The starting design was a 71-residue minibinder for which modelling found no reliable position on its target, a Nudix hydrolase domain-containing protein from Deinococcus. All structures and binding outcomes here were computed rather than measured.

Target sequence: MHTDEQTLPATYQVGVFALIRNRDAYLIVQPRQPLLPGGRQGLPGLLLGGSSGLNLVEMNLRRVVREQVKLVVSDLKLVGSHASRSPQDSGADARLNLIFGTEYSAGILDPNPEQVAAADWIPRTELLEPGAYPEWLAAAVRDFETTQAAAAPAEPAPSRLRFGRRR

Starting binder: MTIEFIIRVGNGTLRVRLSEEFLRRPEAEVMREVERQMREQGASKEVIEIAQQLVKAAREHPEISVEGLRQ

Co-folded model of the target and the binder:
Amino acid sequence: MHTDEQTLPATYQVGVFALIRNRDAYLIVQPRQPLLPGGRQGLPGLLLGGSSGLNLVEMNLRRVVREQVKLVVSDLKLVGSHASRSPQDSGADARLNLIFGTEYSAGILDPNPEQVAAADWIPRTELLEPGAYPEWLAAAVRDFETTQAAAAPAEPAPSRLRFGRRR
Amino acid sequence: MTIEFIIRVGNGTLRVRLSEEFLRRPEAEVMREVERQMREQGASKEVIEIAQQLVKAAREHPEISVEGLRQ
Repeated sequence: MHTDEQTLPATYQVGVFALIRNRDAYLIVQPRQPLLPGGRQGLPGLLLGGSSGLNLVEMNLRRVVREQVKLVVSDLKLVGSHASRSPQDSGADARLNLIFGTEYSAGILDPNPEQVAAADWIPRTELLEPGAYPEWLAAAVRDFETTQAAAAPAEPAPSRLRFGRRR
Repeated sequence: MTIEFIIRVGNGTLRVRLSEEFLRRPEAEVMREVERQMREQGASKEVIEIAQQLVKAAREHPEISVEGLRQ
């Protein structure tokens, strides 16, 4: 009998994804290469890699959002994660997927057909219905909205759009 | 037992070492220690947040922790 209490390594592959809010709806895509679990539904995003990715999460995620769906978004805020064991022979022990909440800022939704089969703005109420969408997605929406509620009531932002022209 | 979380992003390797007992402490205490270890290794804010989310995931999903991997 022996007890070898030693350090055991755990290696993780990291993906980053954008949860983009437009009013009371969120952008849901069907990527041609699904990276997230739960069928064909996903978020715009990428797997982190390359030679110098540590300071480039924001740049890479903004680039991918423009490439996949042609949108410009506001500041990215980490709002949640999803983790799972990796498939056999993947070379990593597990996958950690990070979800960054953000707001739609500009652009006309135009899915790039080479990367995205479909994209739609889905109302929050539909995303939160039990069984309609993967649980990791509903959880991310709830976490993002909790974060926004804690910040929003203190500073109503003045907007020149309140006087928008009629035409 | 000590769990070593290995974070490979880009061409760097960063490590967080936590005992199994320490991992069960209150989340705020655990996240401060993760931040301390990452700062010692020169990690950026983004990497610190990644490491914290990794450890949070391991606390919430034991099946992807070192114990789950030993099966």

Each trial modified the best design so far, called the template. Residues belong to the binder unless labelled as the target's.

## Trial 1: M1N, I64H

Predicted binding by the M1N, I64H variant far surpassed that of the start, making it the template. The binder now had a defined position, with loop residue His64 lying against target Ala83 and Ser84 and hydrogen-bonding to the former's backbone. Asn1 only grazed target Asp4 and Gln6. The paired changes left the credit unresolved.

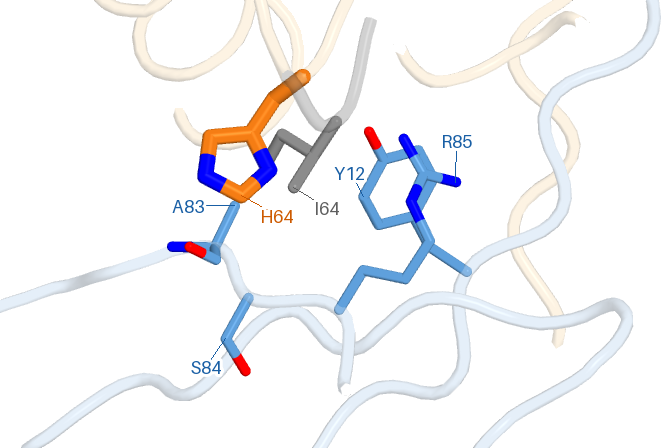
I64H beside target Ala83, Ser84 and Arg85, with the old side chain gray, the new one orange and target residues blue. Throughout, dashed lines are the polar contacts of just the one model drawn; a bond that most other predictions lack is treated as absent in the text.

## Trial 2: N11S, E46Y

Judged against the template, the N11S, E46Y variant's modelled hold was far looser, and it could no longer be placed reliably. Asn11 had touched target Ser51, while Glu46, in helix 3, had hydrogen-bonded to the backbone of target Leu56, Val57 and Glu58. A carboxylate suits the exposed amides at the start of a helix, so its removal was a plausible cause.

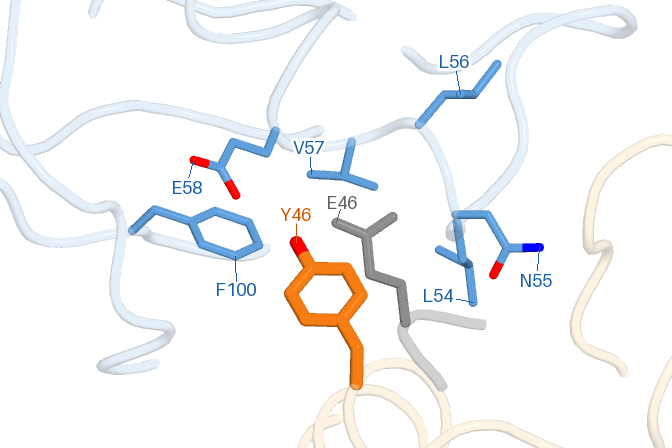
E46Y near target Asn55, Leu56, Val57 and Glu58.

## Trial 3: A57V, E67P

After A57V and E67P, predicted binding improved, and both were kept. In helix 3, Ala57 had scarcely reached target Ala83, whereas valine rested on target strand residues Ser81, His82 and Ala83. Pro67 met target Ala10, where the loop glutamate had lacked a steady partner. The added nonpolar contact apparently outweighed the loss of His64's hydrogen bond.

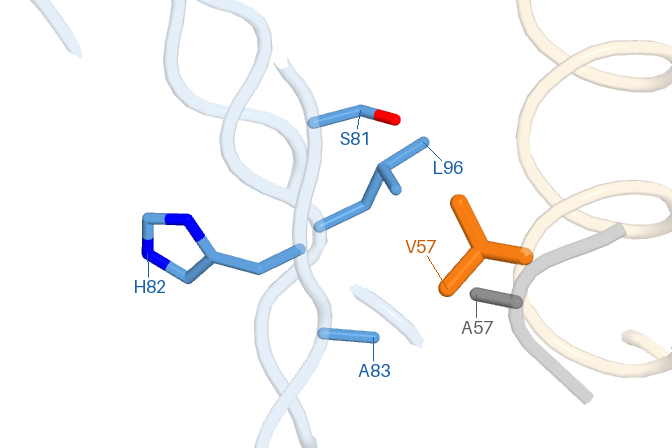
A57V near target Ser81, His82 and Ala83.

## Trial 4: N1M

In the N1M variant, the computed hold was stronger, so methionine returned to the template. It gave up asparagine's hydrogen bond to the target Gln6 backbone but still contacted target Leu8, probably a better match for a greasy side chain. Elsewhere, Phe5 gained contact with target Tyr12, and Glu49 with target Phe163.

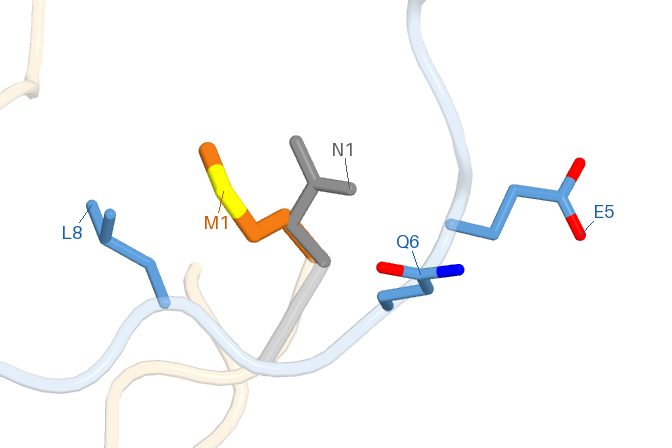
N1M near target Gln6 and Leu8.

## Trial 5: T2I, I3F, E46Q, S65A

The combination T2I, I3F, E46Q and S65A worsened predicted binding and was dropped. Strand 1 still paired with the target, and Ala65 kept the backbone bond to target Tyr12. Gln46, however, lost glutamate's hydrogen bonds to the backbone of target Asn55, Leu56 and Val57. Since the two side chains are similar in size, this suggested that the charge mattered.

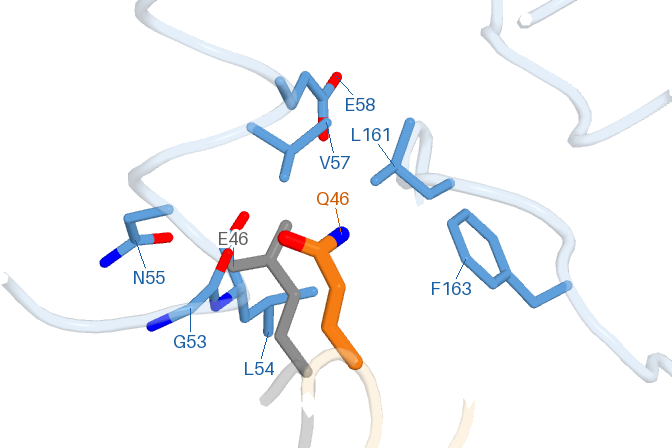
E46Q near target Asn55, Val57 and Glu58.

## Trial 6: V57I, H64I

With V57I and H64I applied, expected binding was greatly reduced, and the template stood. Ile57 lost valine's contact with target Ala83, while Ile64, like the histidine, only brushed the target. Phe5 also left target Tyr12. Isoleucine may have been too bulky at position 57, though neither change was isolated.

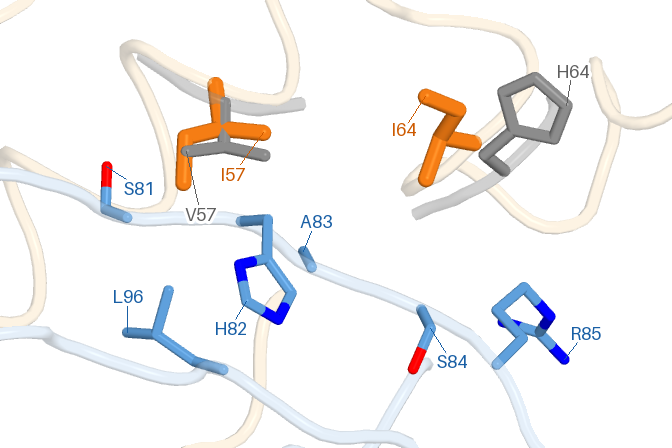
V57I and H64I along target Ser81 to Arg85.

## Trial 7: E49M, L54A, A58F, H64I

Modelled binding with E49M, L54A, A58F and H64I surpassed the template's, and all four were carried forward. Met49 lay against target Leu78 and Phe100, a hydrophobic patch chemically better suited to methionine than glutamate. Ala54 gave up target Leu96, which Val57 picked up, and gained a backbone hydrogen bond to target Tyr12, a residue Phe58 merely skimmed. Ile64 now settled on target Ala83 and Ser84, its backbone bonding to target Arg85. Any of these could have contributed.

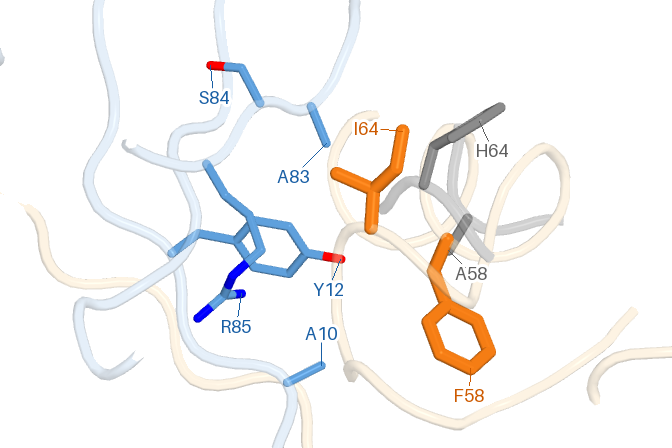
H64I and A58F near target Tyr12, Ala83, Ser84 and Arg85.

## Trial 8: G10A

Against the template, G10A's predicted hold was neither firmer nor looser, and glycine stayed. This loop position traded a backbone hydrogen bond with target Leu48 for contact with target Asn55, perhaps an even exchange.

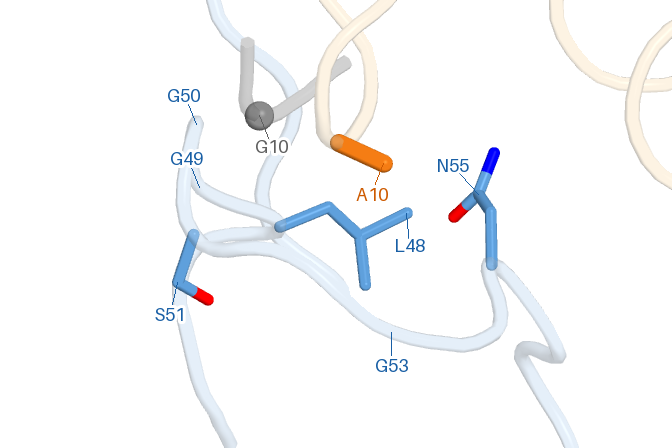
G10A near target Leu48 and Asn55.

## Trial 9: I6S, V9T, N11Q, E46Y

Computed binding deteriorated after I6S, V9T, N11Q and E46Y, so none was kept. Ser6 preserved the strand pairing, but Thr9 left target Leu48 and Leu56 for target Leu54, and Gln11 lost the backbone bond with target Gly50. Tyr46 touched target Val57 and Phe100 and hydrogen-bonded to target Glu58, without reproducing glutamate's set of backbone bonds. The new contacts seemingly fell short of replacing the old.

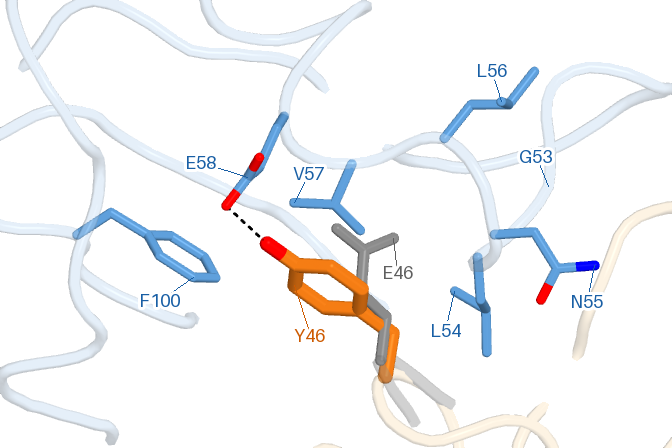
E46Y near target Val57, Glu58 and Phe100.

## Trial 10: I6L

In the I6L variant, the modelled hold was essentially unchanged, and isoleucine remained. Both residues leaned on target Thr11 and paired with target Ala10 and Tyr12 through the backbone, which probably explained the tolerance.

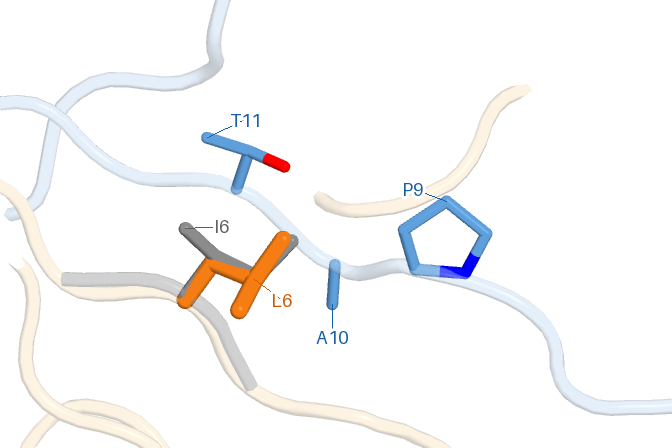
I6L near target Pro9, Ala10 and Thr11.

## Trial 11: A54F, V57H

The pair A54F and V57H sharply worsened predicted binding and was discarded. Phe54 spread across target Ala10, Thr11 and Tyr12, and His57 hydrogen-bonded to target Ser81. However, position 54 and Arg8 both lost their backbone bonds to target Tyr12. Two rings on this face of helix 3 may have crowded the strand pairing.

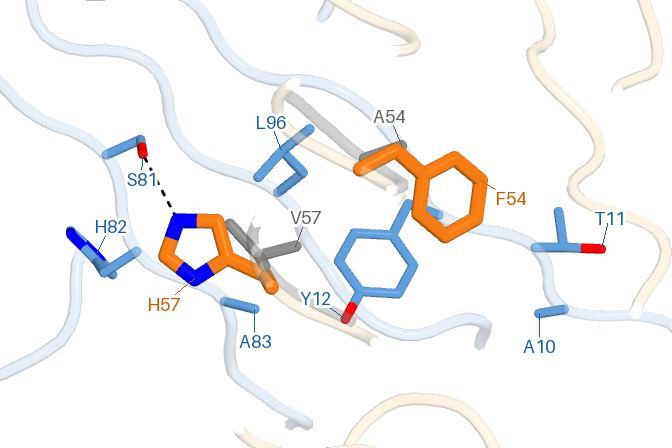
V57H and A54F near target Tyr12, Ser81 and Leu96.

## Trial 12: M1W, T2N, I6F, M49Y

With M1W, T2N, I6F and M49Y applied, expected binding fell steeply, leaving the template in place. Met1, Thr2 and Ile6 had lined the target strand from Gln6 to Tyr12, and Met49 had covered target Leu78 and Phe100. Three new aromatic side chains may have been hard to accommodate, but there was no trustworthy complex in which to trace the cause.

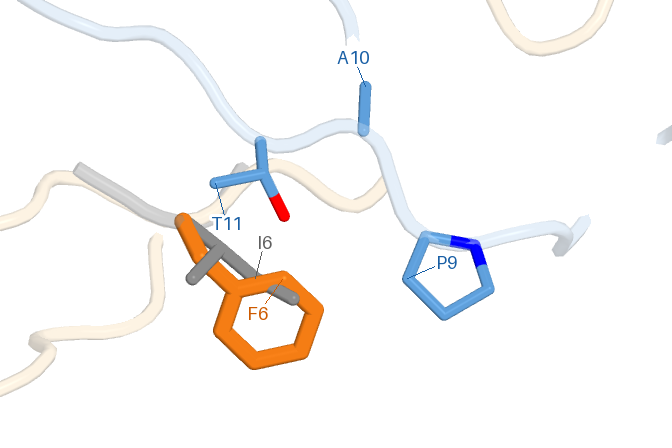
I6F near target Pro9, Ala10 and Thr11.

## Trial 13: M1L, I50M

Predicted binding by the M1L, I50M variant resembled that of the template, which was retained. Leu1 touched target Gln6 and Leu8 as methionine had. In helix 3, Met50 kept target Val14 and also reached target Leu48. Both swaps preserved nonpolar character, and the extra reach brought no evident benefit.

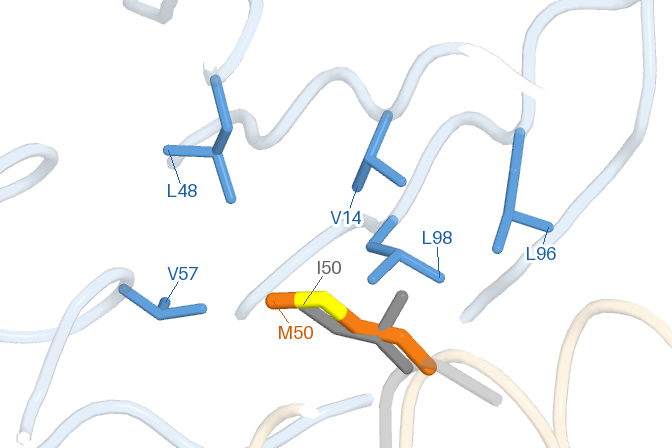
I50M near target Val14 and Leu48.

## Trial 14: E4S

Compared with the template, E4S gave about the same computed hold and was not adopted. Either residue bonded to target Leu8 and Ala10 backbone to backbone, so the side chain probably contributed little.

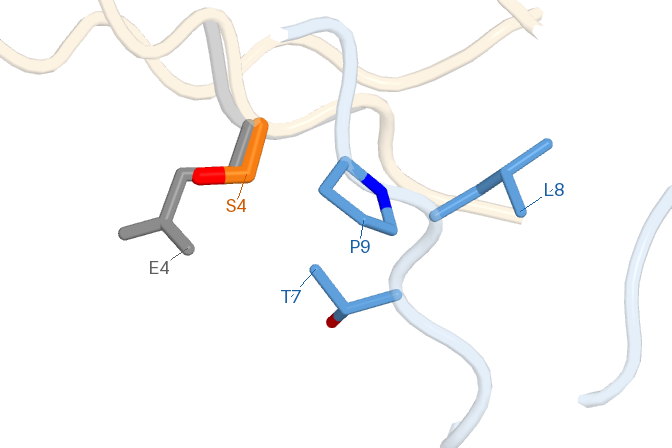
E4S near target Thr7, Leu8 and Pro9.

## Trial 15: G10H, E46T, V57L, S65W

After G10H, E46T, V57L and S65W, modelled binding deteriorated greatly, and all were dropped. His10 lost the backbone bond with target Leu48, Thr46 lost the bonds to the target helix, and Leu57 lost target Tyr12 and Leu96. Trp65 added contact with target Ala83 and Ala94 but gave up serine's hydrogen bond to target Tyr12. With so many losses, no single change could be blamed.

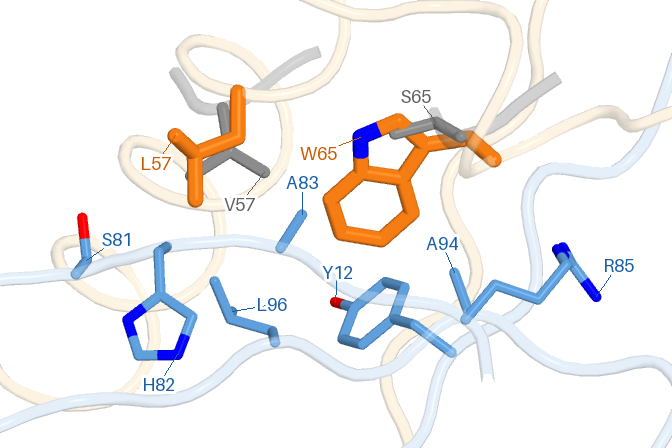
S65W and V57L near target Tyr12, Ala83, Ala94 and Leu96.

## Trial 16: F58Q

In the F58Q variant, the predicted hold was weaker, so phenylalanine stayed. Phe58 had only skimmed target Tyr12, and Gln58 only skimmed target Ala10 and Tyr12, so the contacts did not explain the difference.

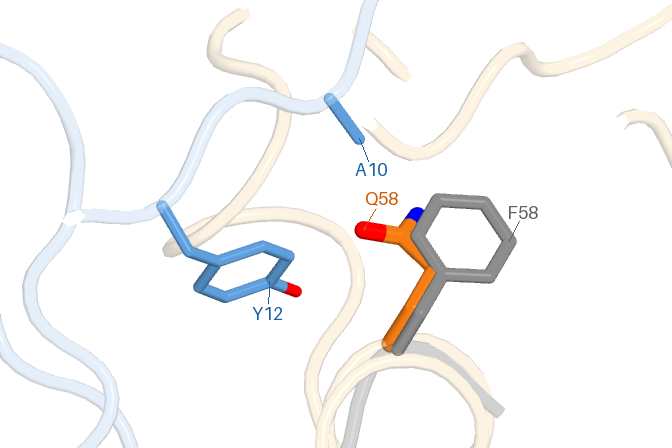
F58Q near target Ala10 and Tyr12.

## The best design and what the target wants

The top-ranked design came from trial 7. It differed from the start by E49M, L54A, A57V, A58F and E67P, had a confidently modelled interface, and was predicted to bind far better.

Final binder: MTIEFIIRVGNGTLRVRLSEEFLRRPEAEVMREVERQMREQGASKEVIMIAQQAVKVFREHPEISVPGLRQ

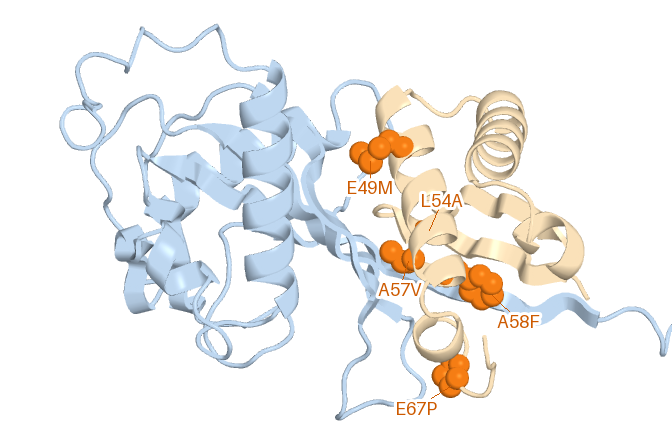
The final complex, with the target pale blue, the binder pale orange and side chains differing from the start as orange spheres.

The predictions favored a first strand that paired, through the backbones of positions 2, 4, 6 and 8, with target Gln6 to Tyr12. Modest swaps at positions 4 and 6 were tolerated, while position 1 did best with a nonpolar methionine or leucine beside target Leu8. Arg8 added a salt bridge to target Asp93, and Val9 covered target Leu48 and Leu56.

On helix 3, the models favored Glu46 at the start of the target helix, nonpolar residues at 49 and 50, a small Ala54 beside target Tyr12, Val57 against target Ser81 to Ala83, and phenylalanine over glutamine at 58. Gln53, never varied, hydrogen-bonded to target Ser81. The loop from Ile64 to Pro67 completed the interface around target Tyr12 and Arg85.

The main things to avoid were replacing Glu46 and putting anything larger than valine at 57. Every such variant was predicted to bind worse, although each also carried other changes.